# Nanobody design against the mRNA interferase RelE/StbE

Target, RelE/StbE from Pseudomonadota: MKTYELKFRKNALKEWNRLDATVRRQLSRKLMERLVEPRVESARLSDMPGCYKIKLVASGYRLIYQVIDGELVVLVIAIGKREADAAYRKAHIRLK

Starting nanobody, numbered sequentially: EVQLVESGGGLVQAGGSLRLSCVASGITISEYLMAWYRQPPGNERDWVATIAGGMAVYADSVKGRFTVSRDNAKNTLYLQMNSLEPEDTATYYCWDYWDNIWGQGTLVTVSS

Folding the sequences together gives this model.
Amino acid sequence: MKTYELKFRKNALKEWNRLDATVRRQLSRKLMERLVEPRVESARLSDMPGCYKIKLVASGYRLIYQVIDGELVVLVIAIGKREADAAYRKAHIRLK
Amino acid sequence: EVQLVESGGGLVQAGGSLRLSCVASGITISEYLMAWYRQPPGNERDWVATIAGGMAVYADSVKGRFTVSRDNAKNTLYLQMNSLEPEDTATYYCWDYWDNIWGQGTLVTVSS
């Protein structure tokens, strides 16, 4: 089973750096799981091919990542609060 | 201010072992998503391993030979490298995803 390298787009890394430690810890645990099995069907974003989400129900944060099989990379595209689909809109803009 | 300082590199024969250290200041590594990368001479940086909490994920090229661990009391991340091959020759860096900070690197040379 292949494992994936974790990378961040520049603006996603800025969003990551602004998170409090608890949110970062929770997202980190989920990201580590995705580095082993990144294509989780229930988390797939249908209008962004190859992209998936991680959500933290209690804090309301969403993280959007893209799976790049040719390079074995999980690329974090956007992080934001659920309100107004901020992470989703950011990811849409950044992938264009 | 966050700093990462790698050490433990050196010259070793193929089949040998080395243990690298990354001492962190300004962050508590037990709470952070961290990684080891390496840069072979004349090439781009390659991912080696990522660690968060009690979990570690390794690149396929090093699985079974390299082990990441940490000592929270010393705020230090380790990379135990066994069964070294000449292709492992590189400058090794620890990486902090939180602050986007590289250490200075430590050179590992594996001779055949």

The binding effects described here, like the structures behind them, are computed predictions and have not been measured.

1. The first mutant replaces E with F at position 31 in CDR1 and M with W at position 55 in CDR2, and is predicted to weaken binding. In the starting design, E31 forms a salt bridge with target R25, and M55 rests against target R29 and M32. The mutant has no reliable pose, so either the lost charge or the added bulk could be responsible.

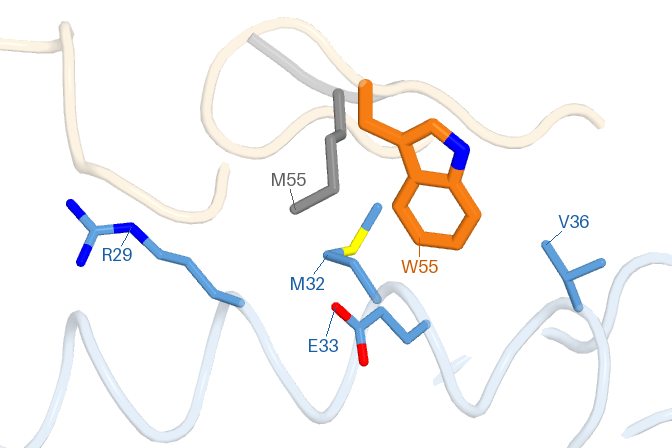
M to W at position 55 beside target R29, M32, E33 and V36, with the old side chain gray, the new one orange and the target blue. Here and below, any dashes link polar atoms that lie close in one sampled model; the text goes by what most predictions agree on, which may be fewer bonds.

2. With A to L at position 52 in CDR2, predicted affinity is much higher. Alanine reaches only target M32, whereas leucine also covers S28 and R29 on that helix. The extra buried surface plausibly outweighs the contacts that binder L33, M55 and V57 give up. This mutant becomes the baseline.

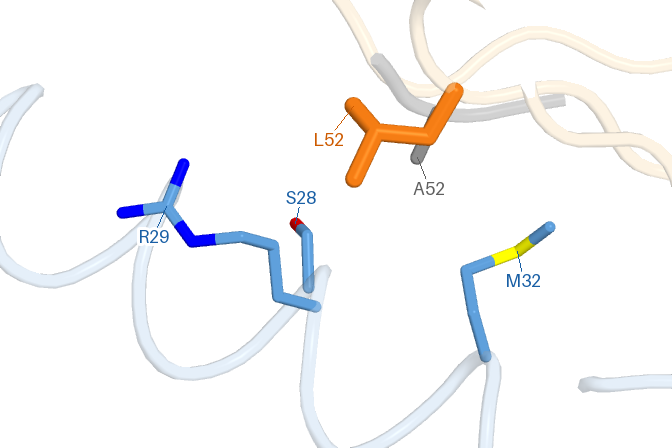
A to L at position 52, with target S28, R29 and M32.

3. Combining L to S at position 52 with A to G at position 56 is predicted to be very harmful. Serine is too short to cover the target helix as leucine does, and glycine may loosen CDR2 where alanine grazes target M32. No dependable pose emerges, and the two effects cannot be separated.

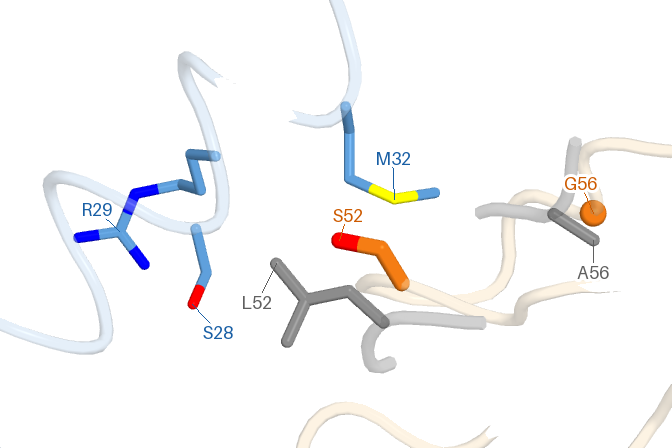
L to S at position 52 and A to G at position 56, laid onto the earlier pose by target S28, R29 and M32.

4. E to Q at position 31, together with T to L at position 50 in CDR2, scores far below the baseline. E31 by now only brushes target R25, while T50 sits against target L35. Leucine may crowd that spot and glutamine removes a charge, but the model cannot place the mutant with confidence.

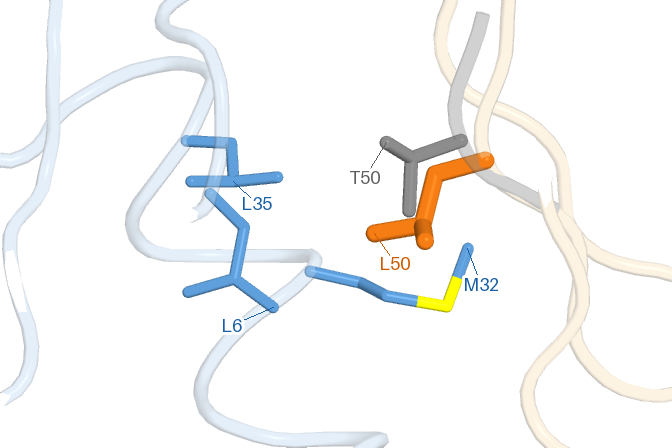
T to L at position 50, with target L6, M32 and L35.

5. A mutant with L to F at position 33 in CDR1 and L to I at position 52 is much less likely to bind, by the model. The baseline leucines share target M32, with L33 also meeting W16 and L52 meeting S28 and R29. Both replacements stay hydrophobic, which suggests that shape matters, though there is no trustworthy pose to show a misfit.

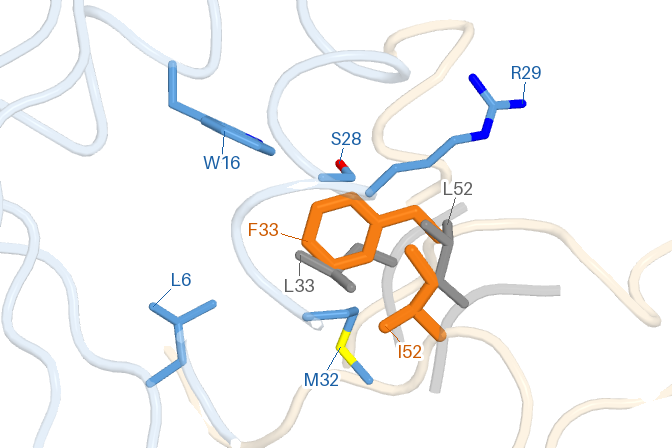
L to F at position 33 and L to I at position 52, with target L6, W16, S28, R29 and M32.

6. E to D at position 31 and G to E at position 53 in CDR2 are together predicted to strengthen binding greatly. D31 only skims target R25, as E31 did. Position 53 goes from no stable contact to a salt bridge with target R29, while binder L33 leaves target W16. The new charge pair is the likelier cause, although it is not tested alone. Both replacements enter the baseline.

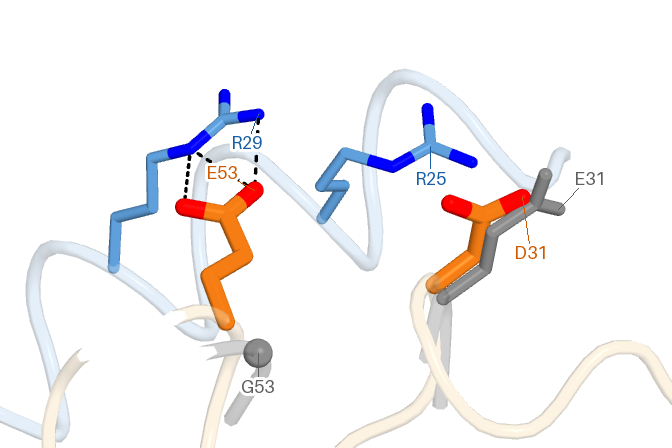
E to D at position 31 and G to E at position 53, with target R25 and R29.

7. In CDR3, W to D at position 98 plus N to S at position 100 is predicted to be helpful. Like tryptophan, D98 lies against target R24 and hydrogen-bonds through the backbone to N17, but it adds a salt bridge with R24 and a hydrogen bond to W16. S100 keeps the contact with target L13 and gains a hydrogen bond to N17. Nearby, binder L33 regains target W16 and binder W95 reaches L13. Small polar side chains seem to suit this patch, and both are carried forward.

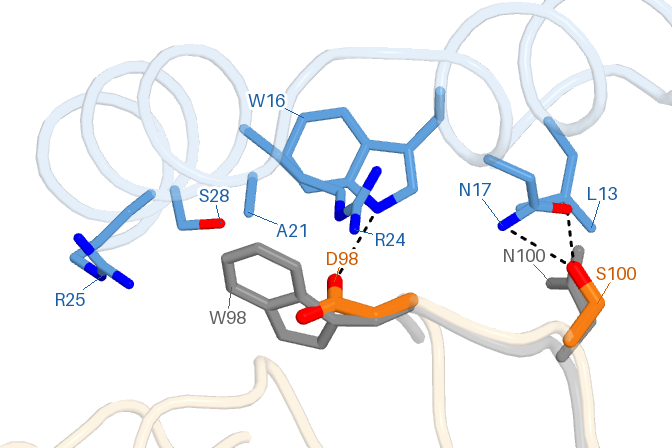
W to D at position 98 and N to S at position 100, with target L13, W16, N17, A21, R24, R25 and S28.

8. Y to R at position 58 in CDR2, paired with D to G at position 98, leaves predicted affinity about the same. Position 58 bonds to target T3 through its backbone, which arginine preserves. G98 gives up the bonds to target W16, N17 and R24, and binder S100 loses its contacts too. New ones, including binder Y32 against target R24, may compensate, so D98 appears dispensable here. The baseline stays.

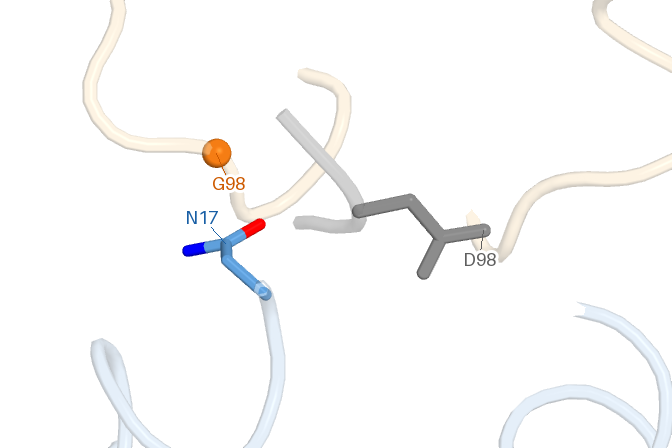
D to G at position 98 near target N17, with the old binder laid onto the new pose.

9. Predicted affinity is much lower with T to I at position 50 and Y to F at position 97 in CDR3. Baseline Y97 lies against target L6 and F8 and hydrogen-bonds to the L6 backbone, a bond that phenylalanine has no hydroxyl to make. Isoleucine also adds bulk beside target L35. With the pose uncertain, either could be the cause.

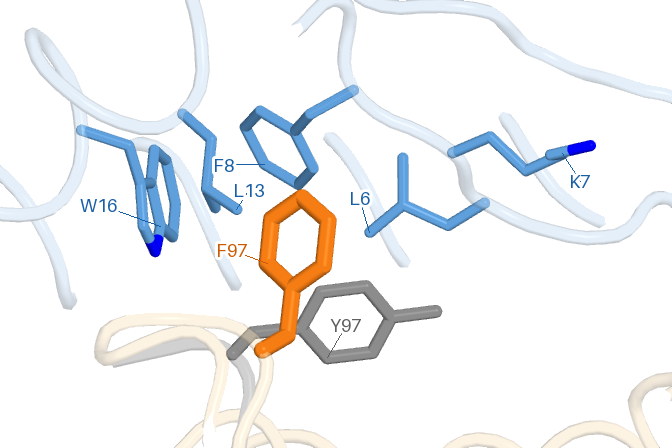
Y to F at position 97, laid onto the earlier pose by target L6, K7, F8, L13 and W16.

10. The mutant with V to A at position 57 in CDR2 and D to Y at position 98 scores far below the baseline. Valine fits against target T3 and L35, which alanine hardly reaches, and the neighboring backbone bond from binder Y58 to T3 disappears. Y98 trades the aspartate's polar bonds for simple contact with target N17. Since the G98 mutant tolerates losing those bonds, the smaller residue at 57 or the tyrosine's bulk is the more likely problem.

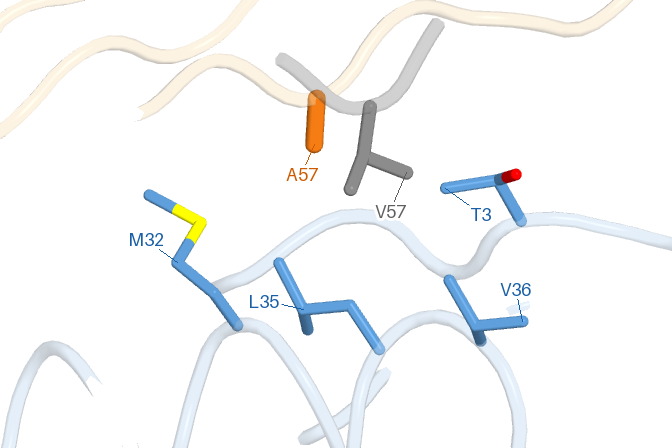
V to A at position 57, with target T3, M32, L35 and V36.

11. V to L at position 57 with Y to R at position 58 is predicted to be harmless, but no improvement. L57 keeps target T3 and L35 and extends to M32 and V36, while R58 retains the backbone bond to T3. Binder T50 loses target L35 and binder L33 loses W16, perhaps offsetting the gain. Neither replacement is kept.

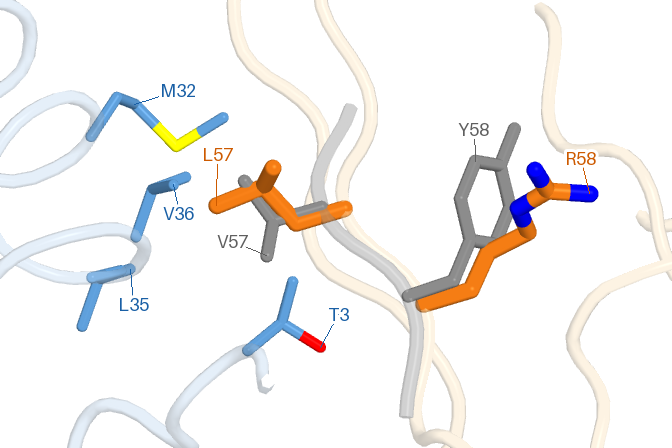
V to L at position 57 and Y to R at position 58, with target T3, M32, L35 and V36.

12. D to H at position 99 in CDR3 makes little difference to predicted binding. Both residues only graze target N17, so this position probably contributes little. The baseline keeps D99.

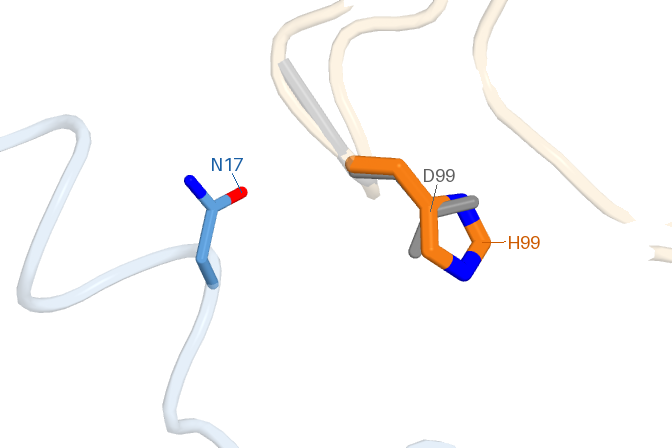
D to H at position 99, with target N17.

13. On its own, T to L at position 50 is predicted to weaken binding. Leucine meets target L6 and M32 instead of L35, while binder V57 loses L35 and binder Y58 loses its backbone bond to T3. The larger residue seems to displace its neighbors, which fits the poor predictions for the earlier mutants carrying L50 or I50.

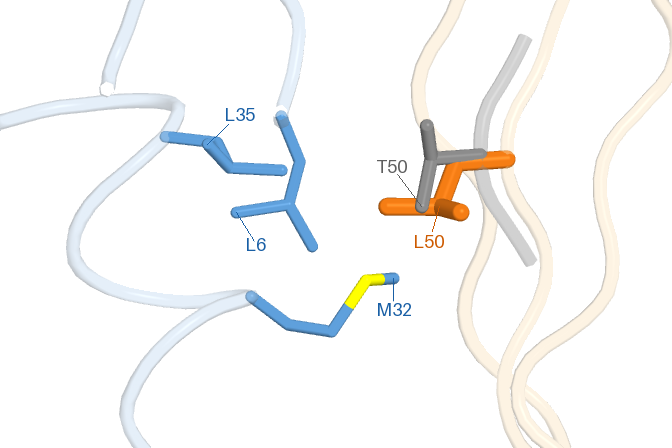
T to L at position 50, with target L6, M32 and L35.

14. D to T at position 31 and L to D at position 52 together score level with the baseline. D31, which in the current baseline forms a salt bridge with target R25, gives way to a threonine that merely rests against it. D52 touches only target M32, and binder E53 loses its bridge to R29. Binder T50 and V57 pick up M32, but the contacts do not fully explain why these losses are tolerated. The baseline is unchanged.

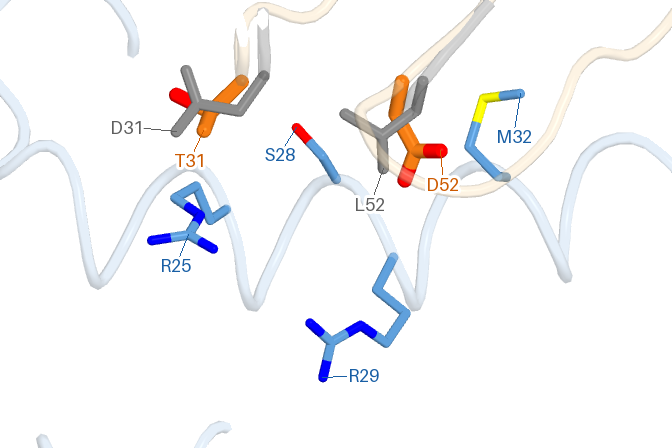
D to T at position 31 and L to D at position 52, with target R25, S28, R29 and M32.

15. V to K at position 57 combined with Y to V at position 97 is predicted to be severely harmful. Lysine brings a charge to where valine meets target T3 and L35, and V97 lacks the ring and hydroxyl that engage target L6 and F8. Either could plausibly undo the interface, and no credible pose is found.

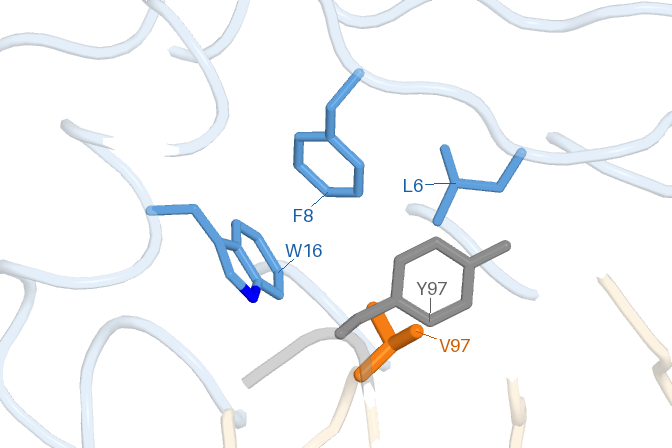
Y to V at position 97, with target L6, F8 and W16.

16. With L to P at position 52, the nanobody is about as likely to bind, by the model, but its pose shifts. Proline contacts target F8 instead of S28, R29 and M32, and binder L33 moves to target K7, F8 and L13. Binder D31 loses its bridge to target R25, and binder Y37 its packing against E5. This looks like a different arrangement rather than proline standing in for leucine, and it is not adopted.

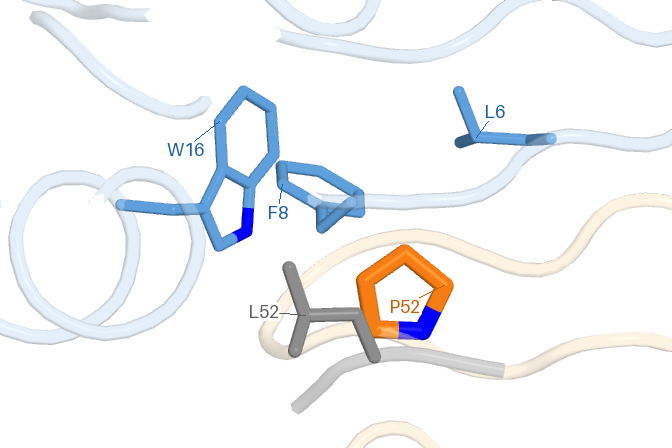
L to P at position 52 near target L6, F8 and W16, with the old binder laid onto the new pose.

The best design is mutant 7, which carries D31, L52, E53, D98 and S100. Its interface is confidently modelled, and its predicted affinity is far above that of the start.

Final nanobody: EVQLVESGGGLVQAGGSLRLSCVASGITISDYLMAWYRQPPGNERDWVATILEGMAVYADSVKGRFTVSRDNAKNTLYLQMNSLEPEDTATYYCWDYDDSIWGQGTLVTVSS

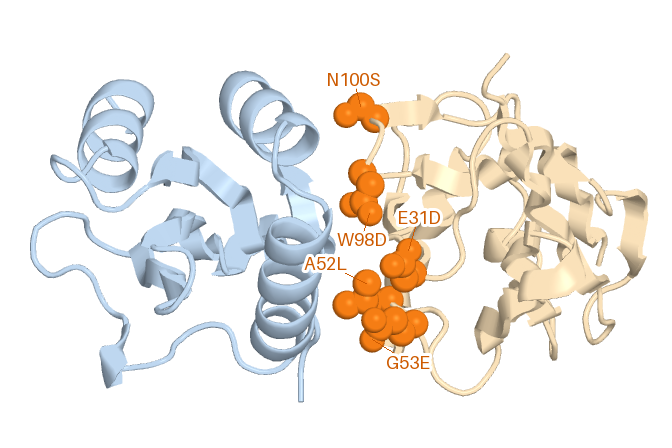
The final complex, with the target pale blue, the binder pale orange and the side chains that differ from the start as orange spheres.

On the target's arginine-bearing helix, the predictions favor a leucine at binder position 52 across S28, R29 and M32, with acidic residues around it: E53 facing R29, D31 facing R25 and D98 facing R24. Leucine is the only replacement shown to help alone, yet mutants with D52 or P52 hold level in the later baseline, and no single salt bridge appears essential. Near target W16 and N17, the small polar pair D98 and S100 is preferred to the original residues.

Toward the target's N-terminus, the predictions favor keeping binder Y97 against L6 and F8, a compact T50 by L35, and valine or leucine at 57 by T3 and L35. Framework Y37, W47 and K63 hold the target's first residues and remain untested, while the side chains at 58 and 99 look permissive.

The clearest thing to avoid is leucine at 50. Replacing Y97, putting alanine or lysine at 57, serine or isoleucine at 52, or new aromatics at 31, 33, 55 or 98 also accompanies lower predicted affinity, though only in mutants with paired replacements.